The target was a cupin type-2 domain-containing protein from Bradyrhizobium.

Target sequence: MKTTFGLLLAVLLSLPANAQDSPFRKELKRADLTGTNLEVITSISEIKPGESSTLHIHHGEESFYVLEGGTIERPDGQQVPFPTATTGINVRDMPHGAFKVVGDATIKILTVHIVDKGKPLYDRSPSK

Starting minibinder sequence: MTEEERESVKERAGQIAYYLAMVKMYLREVGKDPDADPEAIERMRRIKEMLEAALRMLRKALAQ

Predicted structure:
């Protein structure tokens, strides 16, 4: 009885990782990066007008390509274009992603993360 | 400076301003956490200084 109850509790405690993920990201593919302890994750994020993405870091690099652009409001309140075909790389441990989508267009972003296996994809701060 | 070069400098300044806003927000929010890693905070302060210096350079070039 006690052993079975303890196992159930441990399983429940081991499943909280979704709280650190983005509600806007849909994972498409995931694979190990051959010869490393990294993994490669391809996703699409869709962020509608009025929705906000939050400040975060990744434990590796994120390459992105804006499939459908729009306008964003930065944390300083400045509204700026985020055009279709914008590309960039969020390097390991660089804070990013704190913006609100404004105007009428949903922003759609293709992302490829190359990150440490076994760590949450979204985090607030570097490990160590 | 040509008009094309001026637009390129404006674009880069916008990108730096974006990351500077993110780093400032990080330092405000994570810097208040007594459990935050002081090495991570110090690295982020150095990054902030680098972004501020770069932005000053680009804005100075645009003012000419």
């Amino acid at each position: 009885m006690k052993t079975t109850f303890g196992l159930l509790l441990a399983v429940l405690l081991s499943l909280p990782a979704n709280a650190q993920d983005s509600p806007f990201r849909k994972e498409l593919k995931r694979a190990d990066l051959t010869g490393t302890n990294l993994e490669v994750i391809t996703s699409i994020s869709e962020i509608k007008p009025g929705e906000s993405s939050t400040l975060h870091i990744h434990h590796g690099e994120e390459s992105f390509y804006v499939l459908e652009g729009g306008t964003i409001e930065r944390p300083d309140g400045q509204q700026v274009p985020f055009p279709t075909a914008t590309t960039g790389i969020n390097v390991r441990d660089m804070p990013h992603g704190a913006f609100k989508v404004v105007g009428d267009a949903t922003i759609k972003i293709l992302t490829v993360h190359i990150v440490d296996k076994g760590k949450p994809l979204y985090d607030r701060s570097p490990s160590k | 400076m040509t008009e094309e070069e001026r637009e390129s400098v404006k674009e880069r300044a916008g990108q730096i301003a974006y990351y500077l806003a993110m780093v400032k927000m990080y330092l405000r929010e994570v810097g208040k956490d007594p459990d935050a890693d002081p090495e991570a905070i110090e690295r982020m302060r150095r990054i902030k200084e680098m972004l501020e210096a770069a932005l000053r350079m680009l804005r100075k070039a645009l003012a000419q």

However plausible they seem, all structures and binding effects described here were computed, not measured.

The first step made the binder edits Tyr18Phe, Asp37Asn and Arg43Tyr, and computed binding went down sharply from the starting design, which remained the baseline. In helix 1, Tyr18 had rested against the target's Ile72 and Arg74 and hydrogen-bonded to its Gly97 backbone. Asp37 in the binder's loop and Arg43 in helix 2 had only grazed the target. The variant could not be placed reliably, leaving the cause open.

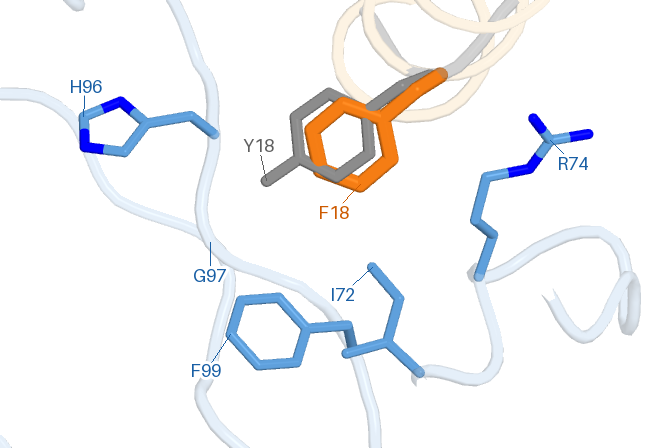
Tyr18Phe laid onto the earlier pose, with the old side chain gray, the new one orange and target residues, including Ile72, Arg74 and Gly97, blue. Here and below, any dashes link polar atoms that lie close in one sampled model; a bond that most other predictions lack is treated as absent in the text.

Tyr26Val, Glu29Leu and Asp37Glu together came out far behind in the prediction. On helix 1, Tyr26 had lain against the target's Pro95, and Glu29 had formed a salt bridge with its Arg124. No dependable pose emerged, but trading a broad ring for a short branch while removing a paired charge may have cost both interactions.

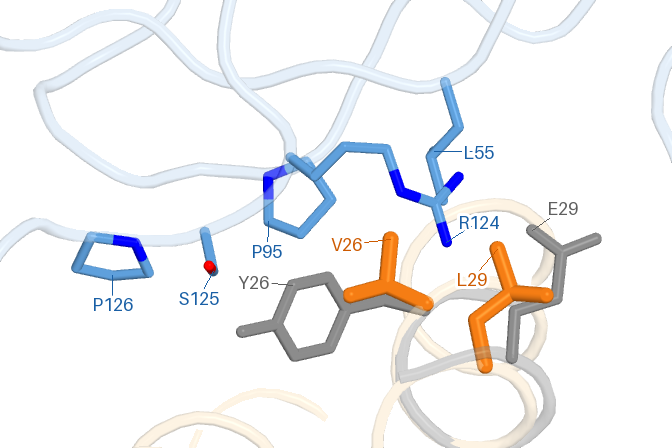
Tyr26Val and Glu29Leu overlaid on the earlier pose, near target Leu55, Pro95 and Arg124.

With Tyr18Glu, Glu29Gln and Ala40Val, the modelled interaction got much weaker. These edits removed the ring beside target Ile72 and Arg74, neutralized the partner of target Arg124, and enlarged a small helix 2 residue touching target Pro126. Any of them could have mattered, and the new arrangement was too uncertain to tell.

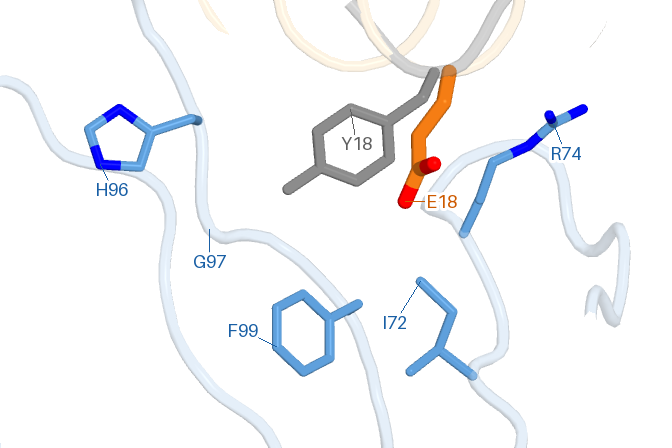
Tyr18Glu superimposed on the earlier pose, with target Ile72, Arg74 and Gly97.

The next step combined Tyr19Arg, Met22Leu and Val30Leu in helix 1, and the design was predicted to bind better. The binder shifted on the target. Arg19 stayed against target Met94 and exchanged the tyrosine's hydrogen bond to Asn90 for one to the Pro95 backbone. Leu22 kept target Leu55 and Pro95 but gave up Pro75, His96 and Ala98, while Leu30 reached target Ser125, where valine had only brushed Arg124.

In the shifted pose, binder Tyr18 lost target Ile72 and Gly97, but binder Val23 gained Pro95 and binder Tyr26 gained His56 and Ile57. The benefit may have come from reseating the helix, though no single edit could be credited. All three entered the baseline.

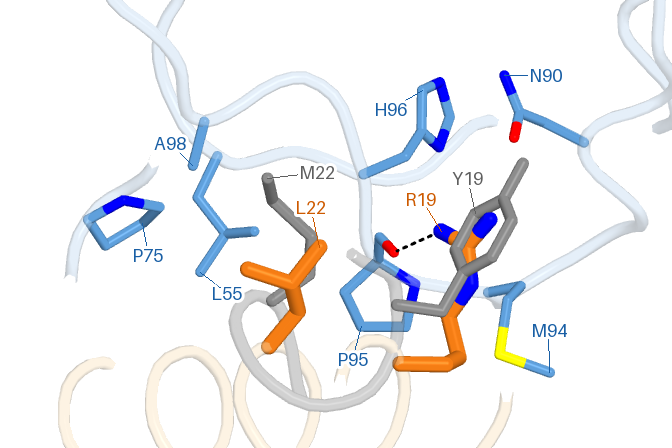
Met22Leu and Tyr19Arg among target Leu55, Asn90, Met94 and Pro95.

Tyr26Asp, Asp37Ala and Ile47Leu were predicted to bind far worse than this new baseline. Tyr26 had been nestled among the target's Leu55, His56, Ile57, Pro95, Arg124 and Pro126, with a hydrogen bond to its Asp123 backbone. Binder Asp37 had lain along the target's C-terminal tail, and Ile47 against target Asp93 and Met94. The variant had no trustworthy pose, but a small, charged aspartate seemed a poor substitute for so enclosed a ring.

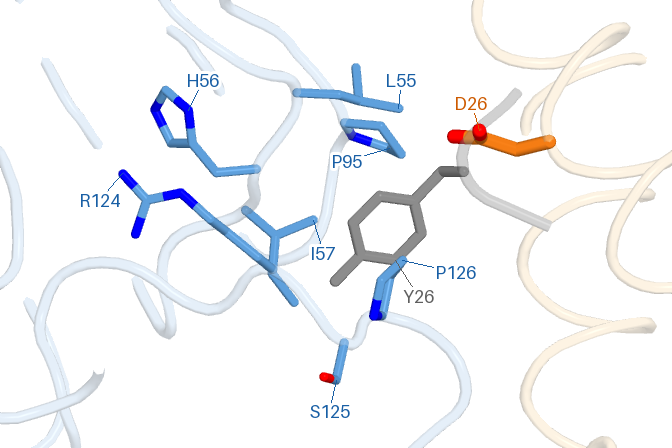
Tyr26Asp with target Leu55, His56, Ile57 and Pro95.

Computed binding also fell steeply with Val23Ile, Tyr26Arg and Met44Phe. All three original residues, drawn from both helices, had converged on target Pro95. Added bulk or charge may have spoiled the fit around that nonpolar ring, although there was no reliable structure to check this against.

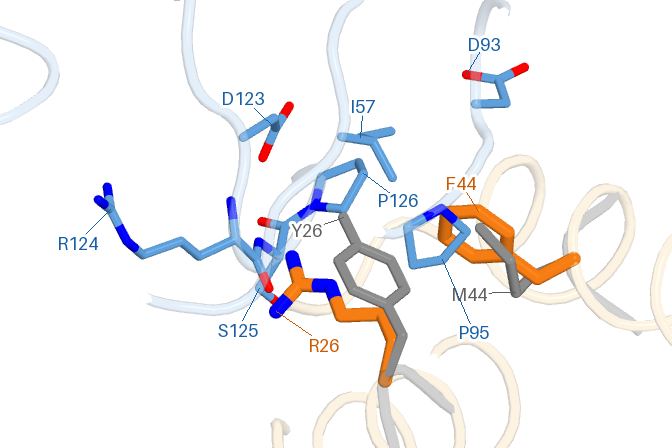
Tyr26Arg and Met44Phe laid onto the earlier pose, beside target Ile57, Pro95 and Asp123.

Met25Phe, Leu30Ala and Leu51Ile left the design far behind in the prediction. Met25 had leaned on target Leu55 and Pro75, and Leu30 on target Ser125, while Leu51 had hardly reached target Met94. The variant's placement was uncertain. A stiff ring might have fitted less easily than flexible methionine, and alanine offered less reach than leucine.

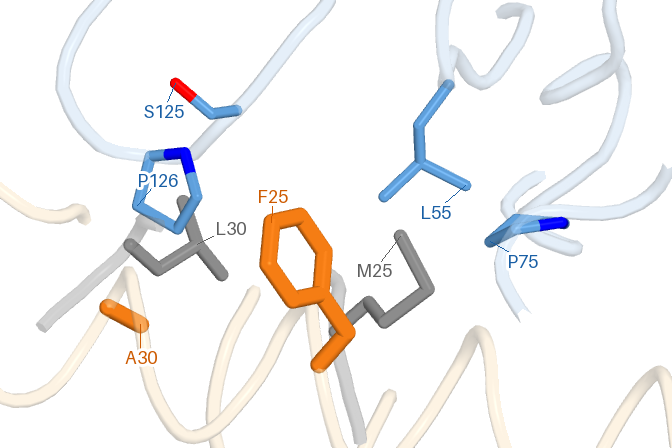
Met25Phe and Leu30Ala near target Leu55, Pro75 and Ser125.

After Tyr18Phe, Tyr26Arg and Asp35Pro, the modelled interaction was much weaker. Phe18 added contact with target Pro75, and Arg26 formed a salt bridge with target Asp123 but kept only Ile57 and Pro95 of the tyrosine's packing partners. The binder's loop lost its backbone hydrogen bonds from position 35 to target Lys128 and from Asp37 to target Pro126. Proline has no backbone NH and restricts loop shape, so it may have contributed. The new charge pair apparently could not offset these losses.

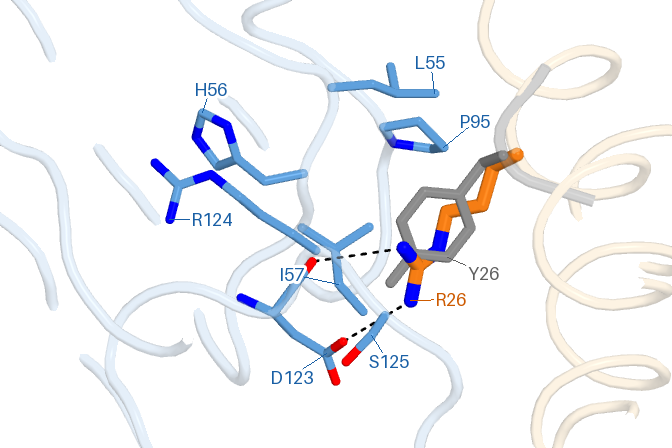
Tyr26Arg surrounded by target Leu55, Ile57, Pro95 and Asp123.

A step with Tyr18Lys, Leu30Met and Ala36Lys sent computed binding far down. Lys18 placed a positive charge close to target Arg74, a likely source of repulsion, and Met30 did not hold the leucine's contact with target Ser125. Lys36 paired with target Asp123, yet the loop's hydrogen bonds to target Ser125 and Lys128 disappeared.

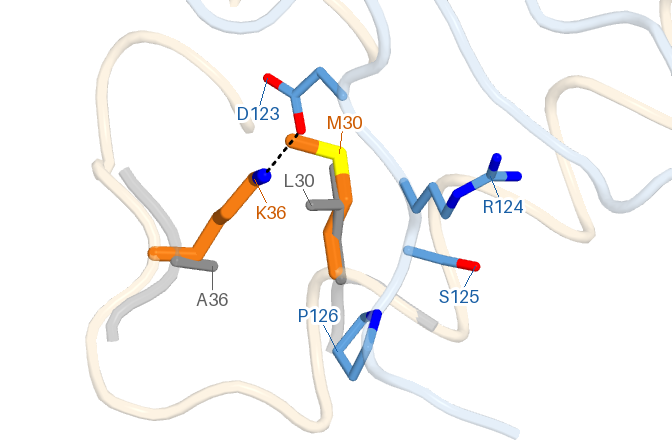
Ala36Lys and Leu30Met alongside target Asp123, Arg124, Ser125 and Pro126.

The variant carrying Arg19Pro, Asp35Ile and Pro38Asn was predicted to bind much worse. Arg19 had engaged target Met94 and the Pro95 backbone, while Asp35 and Pro38 had both met target Lys128. No credible pose was found. Proline could not have supplied arginine's hydrogen bond and may also have distorted helix 1.

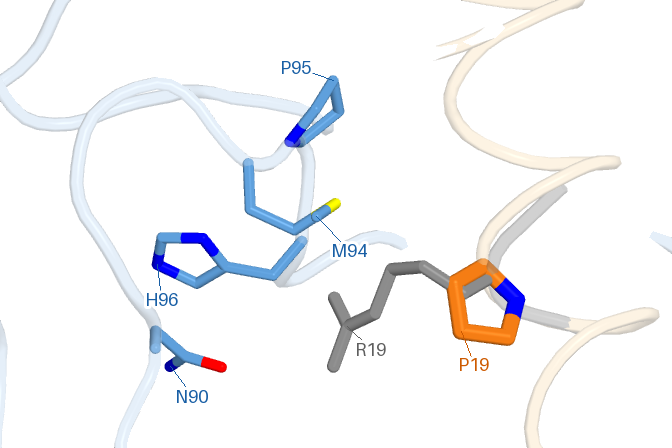
Arg19Pro next to target Asn90, Met94 and Pro95.

Tyr26Ala, Asp37Asn and Ala40Gln greatly weakened the modelled interaction. Of the target residues around the tyrosine, Ala26 retained only Pro95, and Asn37 let go of the target's tail. Gln40 left target Pro126 for a hydrogen bond with Asp93. Despite this and some gains along helix 1, the vacated ring site and released tail probably cost more.

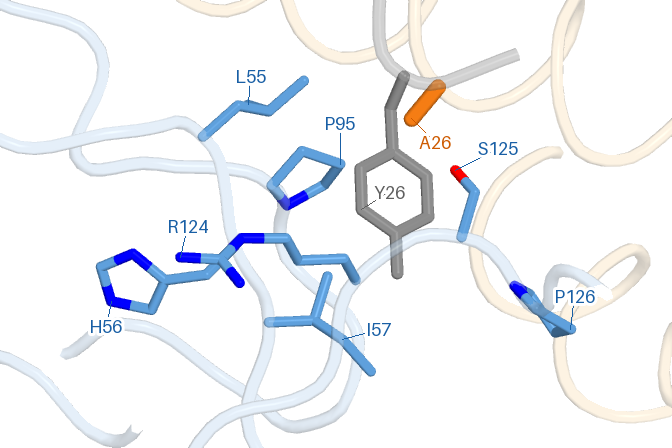
Tyr26Ala amid target Leu55, His56, Ile57 and Pro95.

Next came Asp35Glu, Ala36Pro and Arg43Met, which trailed far behind in the prediction. Neither edited loop residue held a lasting contact, and the neighboring Asp33 and Asp37 lost their hydrogen bonds to target Ser125 and Pro126. Met43 still touched target Asp93 but could not reproduce arginine's salt bridge. Both the missing charge and a reshaped loop were plausible causes.

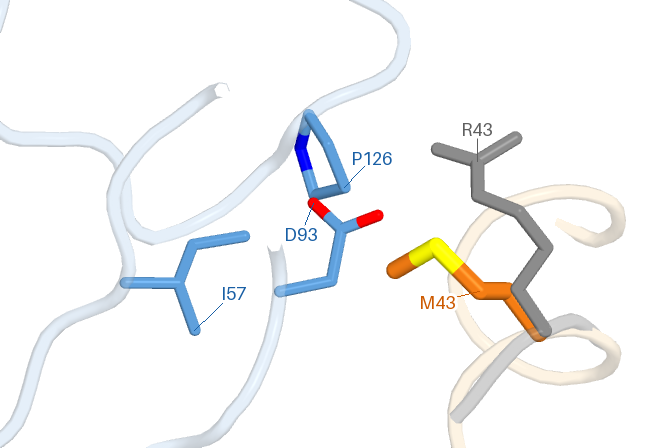
Arg43Met with target Ile57, Asp93 and Pro126.

With Leu22Ile, Asp35Thr and Asp37Gln, computed binding dropped a long way. Ile22 kept target Pro95 but touched Pro75 in place of Leu55. Both loop residues lost their backbone bonds to the tail and merely skimmed target Arg124, while binder Tyr26 parted from target His56. Side chains influence backbone shape, which may explain why these edits disturbed bonds made by the main chain.

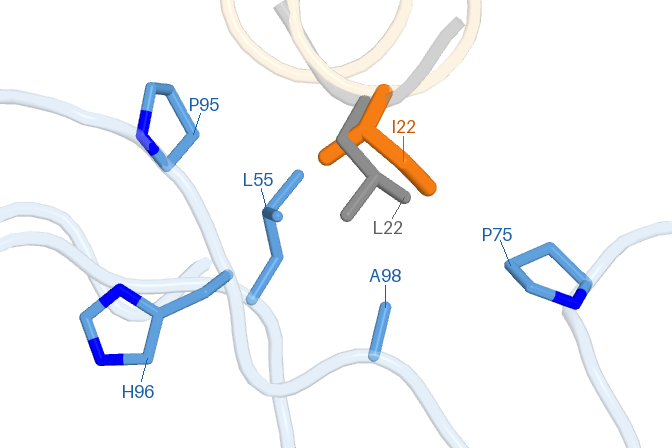
Leu22Ile beside target Leu55, Pro75 and Pro95.

Tyr18Phe, Tyr26Phe and Glu29Arg made the modelled interaction stronger. Phe18 lay against target Pro75 as well as Arg74. Phe26 lost the hydrogen bond to target Asp123 but preserved all of the tyrosine's packing, suggesting that the ring mattered more than its hydroxyl. Glu29 had held no stable contact in the shifted pose, whereas Arg29 hydrogen-bonded to the backbones of target Leu55 and Arg124, a role suited to a long side chain rich in donors.

All three edits joined the baseline, their separate contributions unresolved. Tyr18Phe had also appeared in two heavy predicted losses, a reminder that a combined outcome is no verdict on each edit.

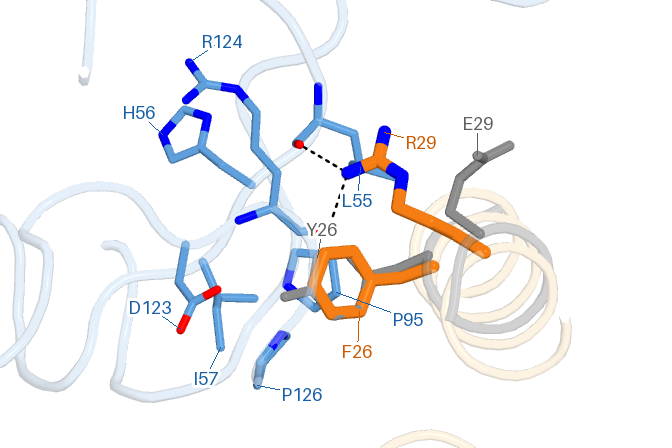
Tyr26Phe and Glu29Arg with target Leu55, Pro95, Asp123 and Arg124.

Against the updated baseline, Met25Arg, Phe26His and Ala36Gly were predicted to bind far worse. Met25 and Phe26 had both covered target Leu55 and nearby prolines, while Ala36 had scarcely touched the tail. The pose was unresolved, but more polar side chains may have suited that patch poorly, and glycine may have loosened the loop.

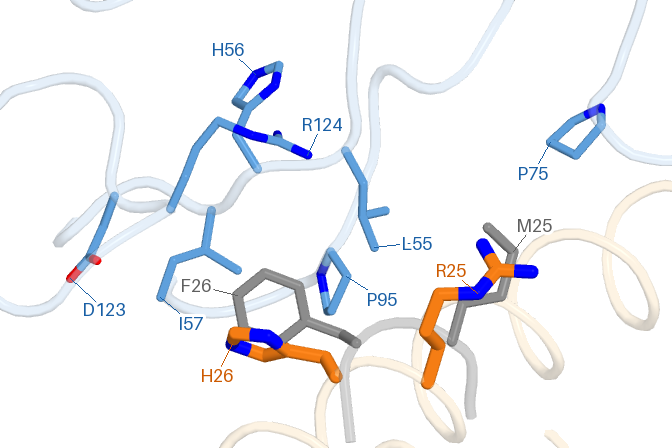
Phe26His and Met25Arg near target Leu55, Ile57, Pro75 and Pro95.

Phe18Tyr, Phe26Gln and Arg29Gln brought computed binding down sharply. Tyr18 lost target Pro75, Gln26 kept only target Leu55 and Pro95, and Gln29 made neither of arginine's backbone hydrogen bonds. Glutamine seemed to lack the breadth of the ring at one position and the reach of arginine at the other.

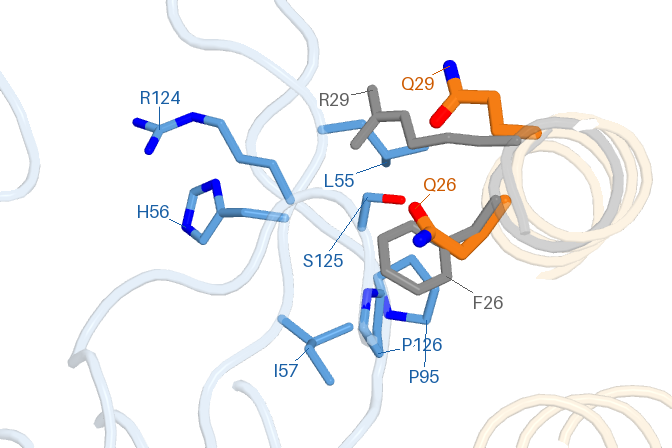
Phe26Gln and Arg29Gln among target Leu55, Ile57, Pro95 and Arg124.

The modelled interaction got far weaker with Leu22Val, Arg29Phe and Pro34Glu. Valine shortened the side chain that had met target Leu55 and Pro95, and phenylalanine's ring could not donate arginine's hydrogen bonds. Binder Pro34 had made no persistent contact but might have shaped the loop. Without a dependable pose, these explanations stayed tentative.

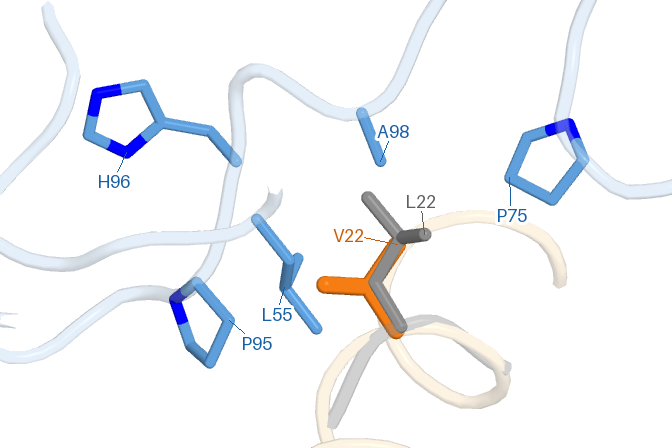
Leu22Val overlaid on the earlier pose, with target Leu55, Pro75 and Pro95.

Asp35Asn, Ala36Tyr and Arg43His came out far behind the baseline in the prediction. Asn35 lost the backbone bond to target Lys128, Tyr36 gained a hydrogen bond to target Asp123, and His43 replaced the salt bridge to target Asp93 with a hydrogen bond. Meanwhile, binder Leu22, Met25 and Phe26 lost target Pro95, Pro75 and Pro126, respectively. The new contacts appeared to come at the expense of the central packing.

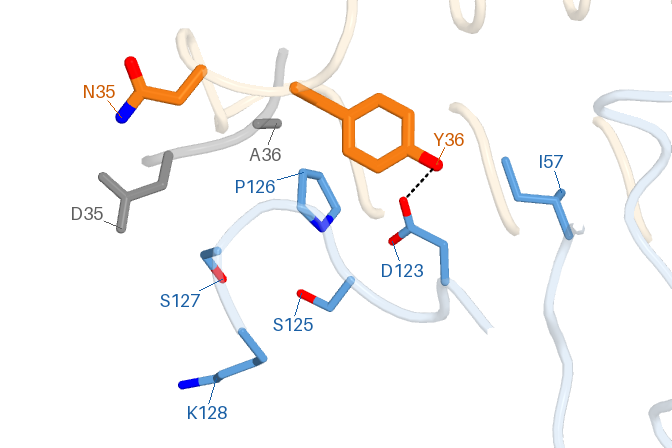
Ala36Tyr and Asp35Asn alongside target Asp123, Pro126 and Lys128.

The best design overall carried Tyr19Arg, Met22Leu and Val30Leu together with Tyr18Phe, Tyr26Phe and Glu29Arg. It was predicted to bind far better than the start, and its interface was modelled with confidence.

Final sequence: MTEEERESVKERAGQIAFRLALVKMFLRRLGKDPDADPEAIERMRRIKEMLEAALRMLRKALAQ

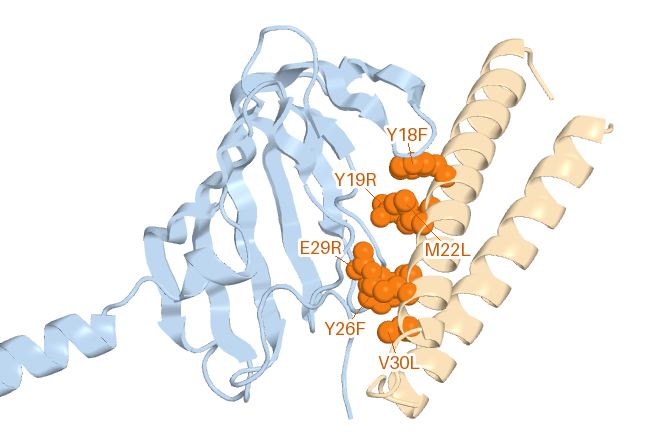
The whole final complex, with the target pale blue, the binder pale orange and side chains that differ from the start as orange spheres.

For this target, the predictions favored a nonpolar face on helix 1 covering the target's Leu55, Pro75 and Pro95. Its center was an aromatic ring at binder position 26, phenylalanine or tyrosine, supported by Leu22, Val23 and Met25, with an uncharged ring at 18 beside target Arg74. Arginines at 19 and 29 supplied hydrogen bonds to the target's backbone. Leu30, the loop's Asp33, Asp35 and Asp37, and then Pro38 and Ala40 held the target's tail from Ser125 to Lys128. On helix 2, Arg43 paired with target Asp93, while nonpolar Met44 and Ile47 covered the target from Asp93 to Pro95.

Because edits always came in groups, the cautions for single positions remained inferences. The predictions disfavored designs with small, charged or more polar residues at 26, a charge at 18, proline within helix 1, or a replacement for Arg43. They also went against every design with an edited loop, even when it gained a salt bridge or hydrogen bond, and favored keeping both the central packing and the loop's backbone pairing with the target's tail.